Editing a minibinder against a uracil-DNA glycosylase-like protein

The surface this binder covers is mostly helical, mixing phenylalanine rings and small side chains with lysines and glutamates. It belongs to a uracil-DNA glycosylase-like domain-containing protein from Bacillota. Nothing here has been assayed: structures and effects on binding are all computed predictions.

The target sequence, possibly one domain of the protein: MDSCFEPVIWPEDKLPKEAVAYRECEVCTEKARIIWGEGNPKAPVVIILDNPGAREDKDGHEYVCGTRQTLQTALHQADLTPDDIYITYLLKCRPLRRYNKEEARAFSKSFLIQQIKTIQPQLLVCLGDTVVQAMFDDQEAHVKNLRGSWHVILGYPCIVSYHPLAVRRRPNLARQFREDWDMLRQRLSGC

The starting 64-residue minibinder: GRSVPLDLDDPATRRAVREVDRELEELQRSGINAAAMVTFEDARGREYLLIAEPSGRYRLVRLN

In silico complex, binder last:
């Protein structure tokens, strides 16, 4: 029984110089908080989500969103520590309004590719259909068909799993979610 | 960031354009739908990010 584990907001990575250019993304308003990534920038594992979750409530108080709660609990259960993990996003801000998904994805993906090449992780994880479709360049790609196997993305071994919010909404996915993280843990140990 | 026009009389800019075009071609050969990017510095120490979009459009952004 591990009653001491609590999800927390991880340290944000520093914005690189090229983040100046990321502001040209029309999806991220002037007030939008750009989150380049969270956790260990030198981690062996990079996890890719669609966009940052909220870090504050309506009154400006910090809180741990459901995505972080579900993801960090699963990482902990699989013996993955914050030092093992860097979390980043296909879109580096929370979108406020409808946007041109194709242009925004292509623009943001270009920064993501350079970011991953800089980190040079051992392993990648793509979470959710949106990320999978972008990273596999396939609008018909779905987590349910791609999880459970190793893939190669940008030359790195990669697994696919459900977005943490999907797992929260559909508890029957919890077993598969856990299996996916165990699969990652086993591969990381063999390195 | 500031979008600025390409100065094709500048040798560093010309080298960056050749490099980013090669990177874009490599992405396209690999089936990756994304812009290519290179950073470069001119003779006066001004830093830039040059972006080549899949459409063929360039963007040049001053970084400092």
């Amino acid at each position: 029984m591990d009653s001491c584990f609590e999800p927390v907001i991880w340290p944000e990575d520093k914005l690189p110089k090229e983040a100046v250019a990321y502001r040209e993304c029309e999806v991220c308003t002037e007030k939008a908080r750009i989150i380049w990534g969270e956790g260990n920038p030198k981690a062996p594992v990079v996890i890719i989500l669609d966009n940052p979750g909220a870090r504050e409530d309506k009154d400006g108080h910090e809180y741990v969103c459901g995505t972080r709660q579900t993801l960090q609990t699963a990482l902990h259960q699989a013996d993955l520590t914050p030092d093992d993990i860097y979390i980043t996003y296909l879109l580096k801000c929370r979108p406020l309004r409808r946007y041109n998904k194709e242009e925004a994805r292509a623009f943001s993906k270009s920064f993501l590719i350079q970011q991953i090449k800089t980190i040079q992780p051992q392993l990648l994880v793509c979470l959710g259909d949106t990320v999978v479709q972008a990273m596999f360049d396939d609008q018909e790609a779905h987590v349910k068909n791609l999880r459970g196997s190793w893939h190669v993305i940008l030359g790195y071994p990669c697994i696919v799993s459900y977005h943490p919010l999907a797992v929260r909404r559909r508890p029957n996915l919890a077993r598969q979610f856990r299996e996916d993280w165990d699969m990652l843990r086993q591969r990381l140990s063999g390195c | 960031g500031r979008s600025v026009p390409l100065d094709l009389d500048d040798p560093a800019t010309r080298r960056a354009v050749r490099e980013v075009d090669r990177e874009l071609e490599e992405l396209q050969r690999s089936g990756i739908n994304a812009a290519a990017m290179v950073t470069f510095e001119d003779a006066r120490g001004r830093e830039y990010l040059l972006i080549a979009e899949p459409s063929g459009r360039y963007r040049l952004v001053r970084l400092n």

The binder meets the target with three strands and nearby loops. Each step edits the template, meaning the best design so far.

Step 1. Serine 3 to alanine comes with arginine 59 to leucine, and binding is expected to increase. The binder's loop residue 3 gives up a hydrogen bond to target Glu24, while Leu59, on the third strand, keeps arginine's contact with target Phe107 and also rests against Glu24. Leucine plausibly suits the aromatic ring, though neither edit can be credited alone. Both enter the template.

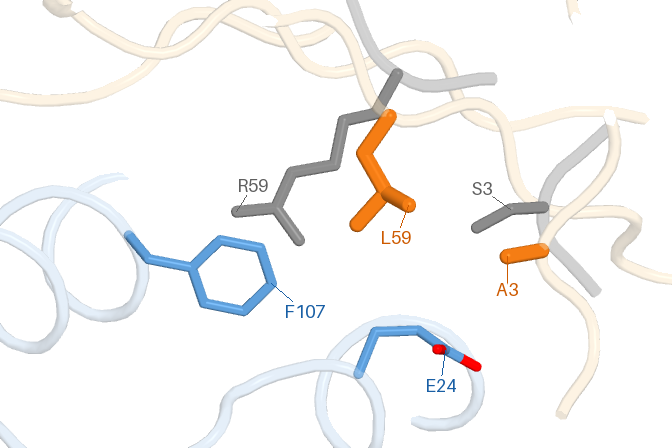
Serine 3 to alanine and arginine 59 to leucine, with old side chains gray, new ones orange, and target Glu24 and Phe107 blue. These views use one predicted model apiece and draw its polar contacts as dashes; the text goes by what most predictions agree on, which may be fewer bonds.

Step 2. Isoleucine 32 to asparagine is predicted to make the binder stick far less tightly. This loop isoleucine grazes target Lys109, Ile113, Asp137 and Leu154, whereas asparagine hydrogen-bonds to Lys109. That bond seems a poor trade for even light nonpolar contact, and Ile32 stays.

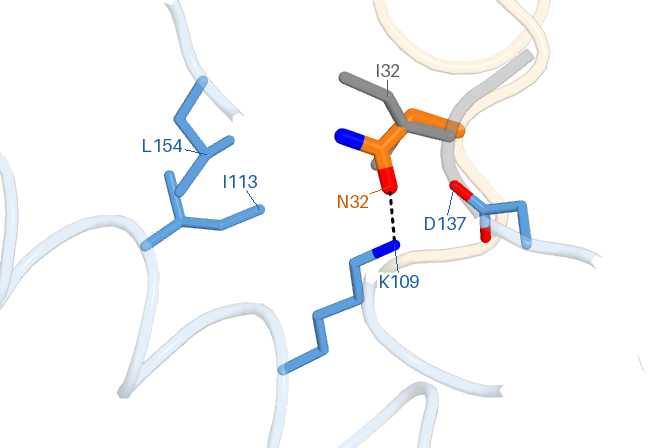
Isoleucine 32 to asparagine, with target Lys109, Ile113, Asp137 and Leu154.

Step 3. With threonine 39 to serine, the modelled grip is looser than the template's. Removing a methyl group ends this first-strand residue's faint contact with target Glu18, although the backbone of binder Ala35 gains a hydrogen bond to target Ser110. Threonine's branched side chain may also steady the strand, and it is kept.

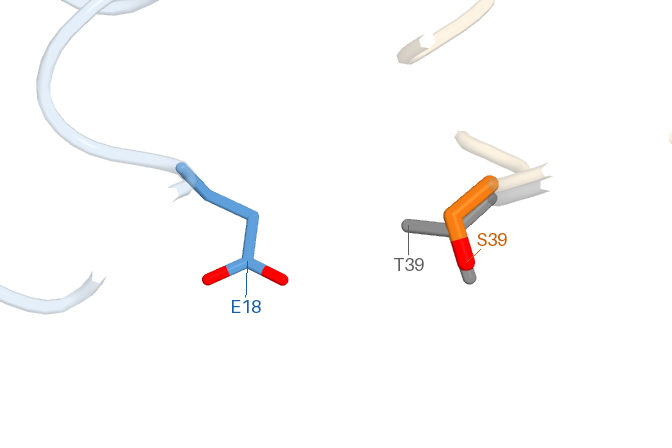
Threonine 39 to serine, beside target Glu18.

Step 4. Once alanine 35 to asparagine and isoleucine 51 to tryptophan are made, binding is expected to decrease. In the binder's loop, Asn35 keeps the template's backbone hydrogen bond with target Ala106 and adds packing there. On the second strand, Trp51 retains target Phe107, reaches Ala21 and Phe111, and hydrogen-bonds to Ser110. Binder Asn33 also gains a backbone hydrogen bond to target Lys109. These added contacts do not explain the decline, and neither edit is kept.

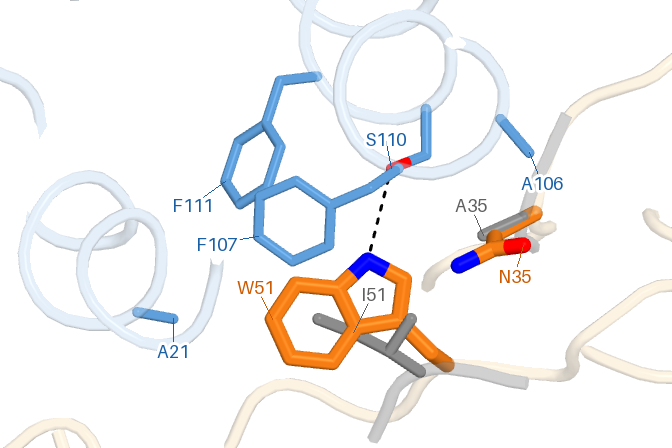
Alanine 35 to asparagine and isoleucine 51 to tryptophan, with target Ala21, Ala106, Phe107, Ser110 and Phe111.

Step 5. Leucine 63 to lysine makes the binder stick far less tightly in the prediction. The loop leucine brushes target Lys17, Glu18 and Val20, while the variant cannot be placed reliably. Repulsion from Lys17 is one possible cause. Leu63 remains.

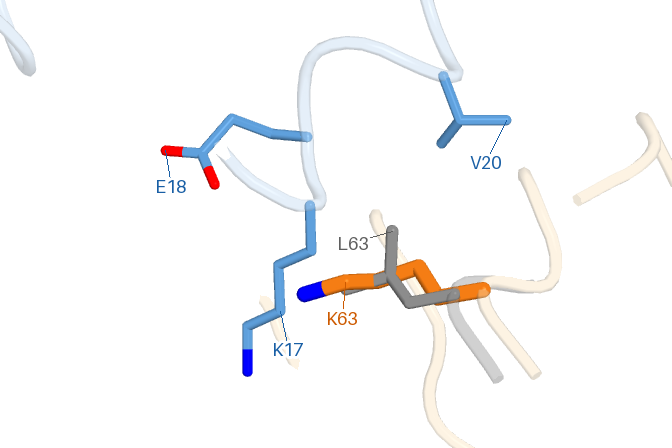
Leucine 63 to lysine, near target Lys17, Glu18 and Val20.

Step 6. With leucine 49 to glutamine and leucine 59 back to arginine, the predicted grip is far looser. Position 49, on the second strand, trades target Glu18 and Phe111 for Ala21. Arg59 still lies against target Phe107 but swaps packing on Glu24 for a hydrogen bond to its backbone, and binder Val61 picks up target Val20. Losing nonpolar cover over Phe111 may matter, but the edits are not separated. Both leucines stay.

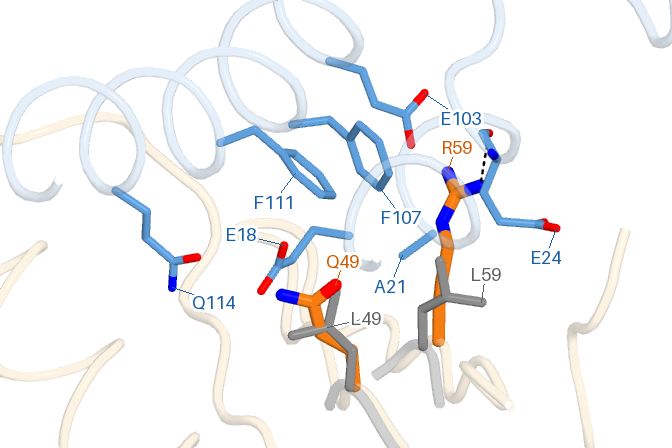
Leucine 49 to glutamine and leucine 59 to arginine, with target residues including Glu18, Ala21, Glu24, Phe107 and Phe111.

Step 7. After glycine 31 to serine and alanine 34 to glycine, binding is expected to fall sharply. In the template's loop, Gly31 skims target Asp137 and Ala34 leans on target Lys109; the variant has no dependable bound arrangement. Moving a glycine may reshape the loop, and position 34 loses its methyl group. Both edits are dropped.

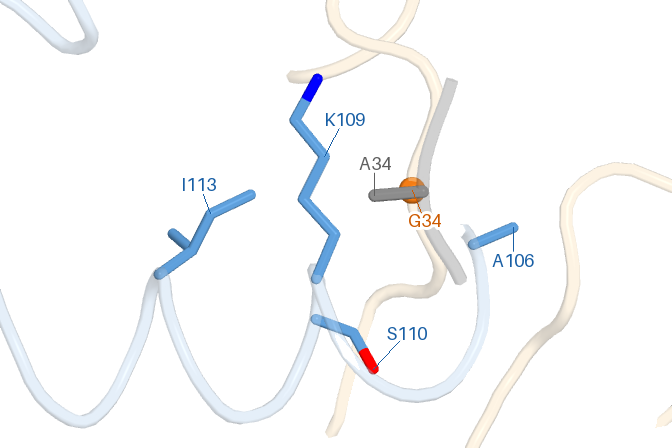
Alanine 34 to glycine, with target Ala106, Lys109, Ser110 and Ile113.

Step 8. Put simply, methionine 37 to glutamine is predicted to make the binder stick far more tightly. On the first strand, methionine lies against target Ser110, Phe111 and Gln114. Glutamine keeps the Ser110 and Gln114 packing and adds a hydrogen bond to Ser110, while binder Leu63 settles against target Glu18. An amide of similar reach probably suits this partly polar spot better. Gln37 joins the template.

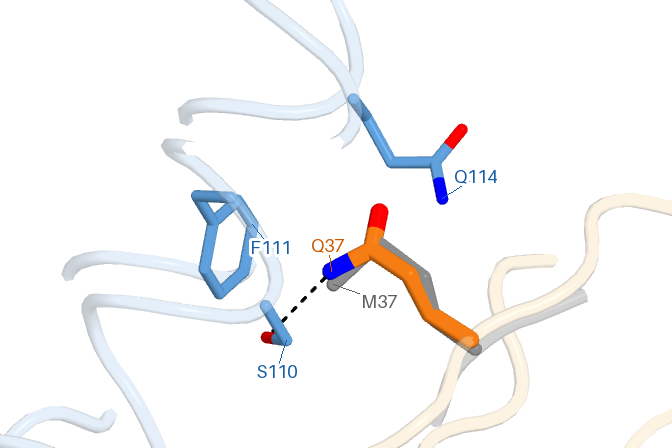
Methionine 37 to glutamine, with target Ser110, Phe111 and Gln114.

Step 9. Once alanine 35 to proline and glutamine 37 to isoleucine are made, the computed grip is far looser. The template's Ala35 forms a backbone hydrogen bond with target Ala106, and its Gln37 bonds to target Ser110; the variant's placement is uncertain. Proline lacks a backbone amide hydrogen and isoleucine has no polar side chain, so either could be responsible. Neither is adopted.

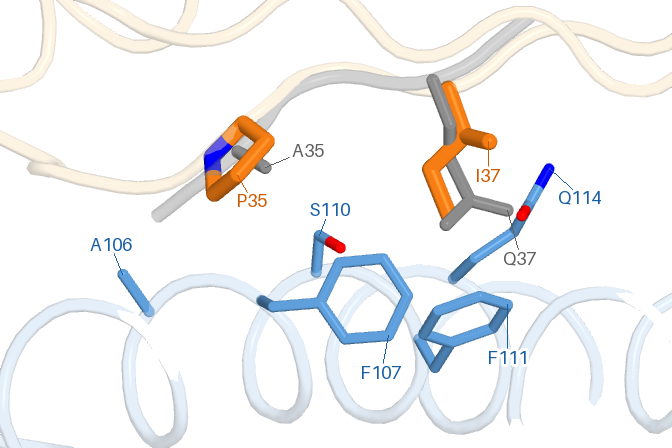
Alanine 35 to proline and glutamine 37 to isoleucine, with target Ala106, Phe107, Ser110, Phe111 and Gln114.

Step 10. With leucine 49 to histidine, binding is expected to drop steeply. Leucine nestles against target Glu18 and Phe111, but no trustworthy complex emerges with histidine. As step 6 also suggests, a polar side chain seems ill suited here. The template keeps Leu49.

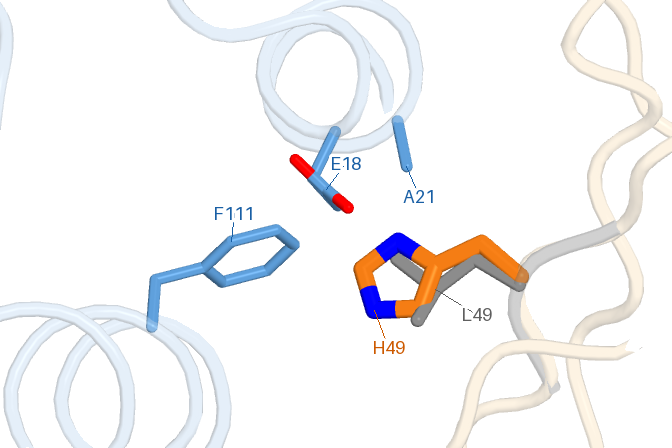
Leucine 49 to histidine, overlaid on the template's pose, with target Glu18, Ala21 and Phe111.

Step 11. Arginine 62 to isoleucine is predicted to make the binder stick much less tightly. This third-strand arginine only grazes target Val20, yet the variant cannot be positioned with confidence. So slight a contact does not explain the loss. Arg62 stays.

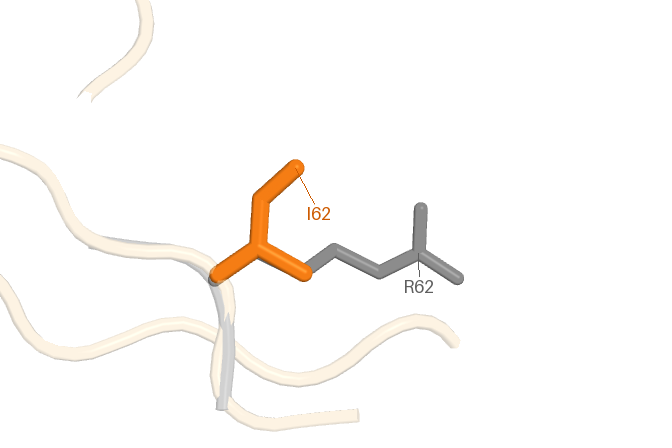
Arginine 62 to isoleucine, overlaid on the template's pose, with no target residue close enough to draw.

Step 12. After glutamate 53 to isoleucine, the modelled grip is about as tight as the template's. Either side chain, on the second strand, only brushes target Phe107. Binder Ser55 gains a hydrogen bond to target Glu103, while binder Gln37 and Leu63 lose their packing against target Gln114 and Glu18, respectively. These shifts may cancel, and the template is unchanged.

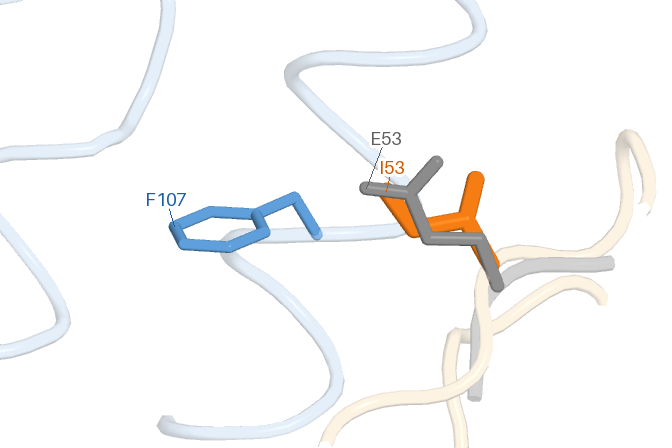
Glutamate 53 to isoleucine, beside target Phe107.

Step 13. With isoleucine 32 to tyrosine, binding is expected to decrease greatly. The ring presses on target Lys109, Ile113, Asp137 and Leu154, which isoleucine merely skims, while binder Leu63 loses its packing against target Glu18. The extra bulk may shift how the whole binder sits. Ile32 is retained.

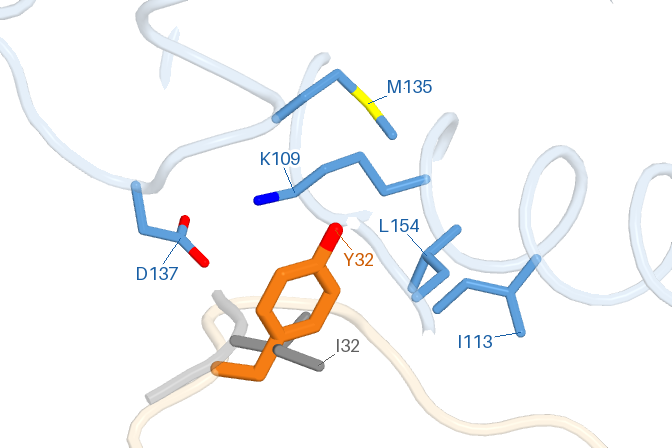
Isoleucine 32 to tyrosine, with target Lys109, Ile113, Met135, Asp137 and Leu154.

Step 14. Leucine 27 to isoleucine makes the binder stick far less tightly in the prediction. Leu27, in the binder's helix, lightly touches target Ile113, and the variant finds no reliable placement. That contact explains little, though branching nearer the backbone may disturb the helix or its packing. Leucine stays.

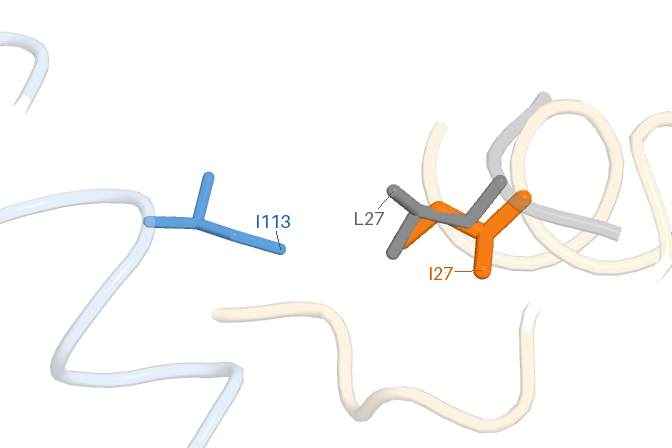
Leucine 27 to isoleucine, overlaid on the template's pose, with target Ile113.

Step 15. Once glutamate 53 to methionine is made, the binder is predicted to grip more tightly. Where glutamate hardly reaches target Phe107, methionine lies against both Phe107 and Glu103. Isoleucine also removes the charge, without benefit in step 12, so a long, flexible, nonpolar side chain is the likelier explanation. Met53 is carried forward.

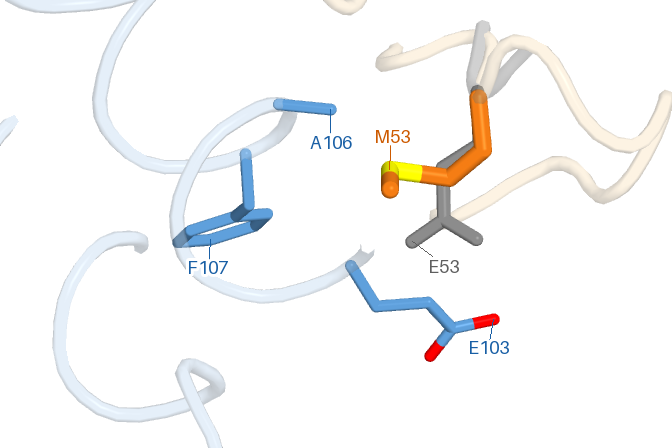
Glutamate 53 to methionine, with target Glu103, Ala106 and Phe107.

Step 16. With glutamine 28 to glutamate, binding is expected to decrease. Neither residue at this helix position holds a lasting contact with the target, and binder Asn33 gains a backbone hydrogen bond to target Lys109. The contacts leave the decline unexplained, and Gln28 stays.

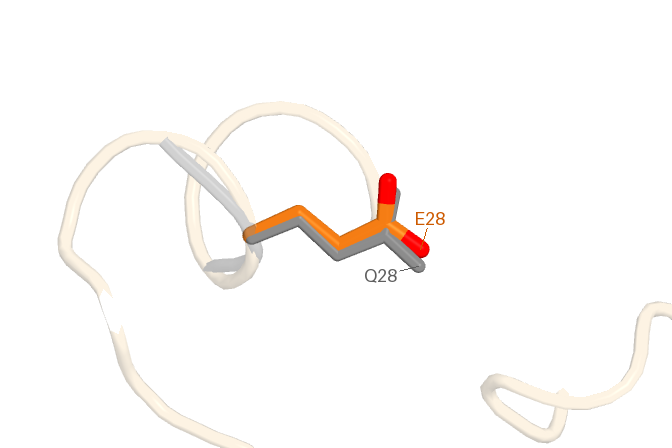
Glutamine 28 to glutamate, with no target residue close enough to draw.

The best design overall comes from step 15 and is predicted to bind far better than the start. It carries serine 3 to alanine, methionine 37 to glutamine, glutamate 53 to methionine and arginine 59 to leucine, and its interface is modelled with confidence.

The final sequence: GRAVPLDLDDPATRRAVREVDRELEELQRSGINAAAQVTFEDARGREYLLIAMPSGRYLLVRLN

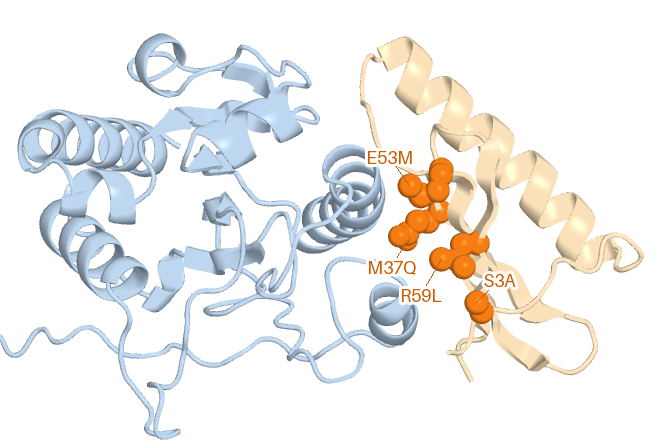
The final complex, with the target pale blue, the binder pale orange and side chains that differ from the start as orange spheres.

For this target, the predictions favor nonpolar strand residues over its Phe107 and Phe111, supplied by binder Leu49, Ile51, Met53 and Leu59, with a glutamine at binder position 37 to hydrogen-bond to target Ser110. Around them, binder Glu47 and Arg57 form salt bridges with target Lys17 and Glu103, respectively, though no edit tests those pairs.

They also favor leaving the binder's loop from Gly31 to Ala35 intact, with isoleucine at 32, Ala34 against target Lys109, and backbone hydrogen bonds to target Asp137 and Ala106. They disfavor polar replacements for binder Leu49, lysine at 63, and asparagine or tyrosine at 32. Binder Leu27, Gln28, Thr39 and Arg62 deserve caution too: they touch the target little or not at all, yet the edit tried at each weakens predicted binding.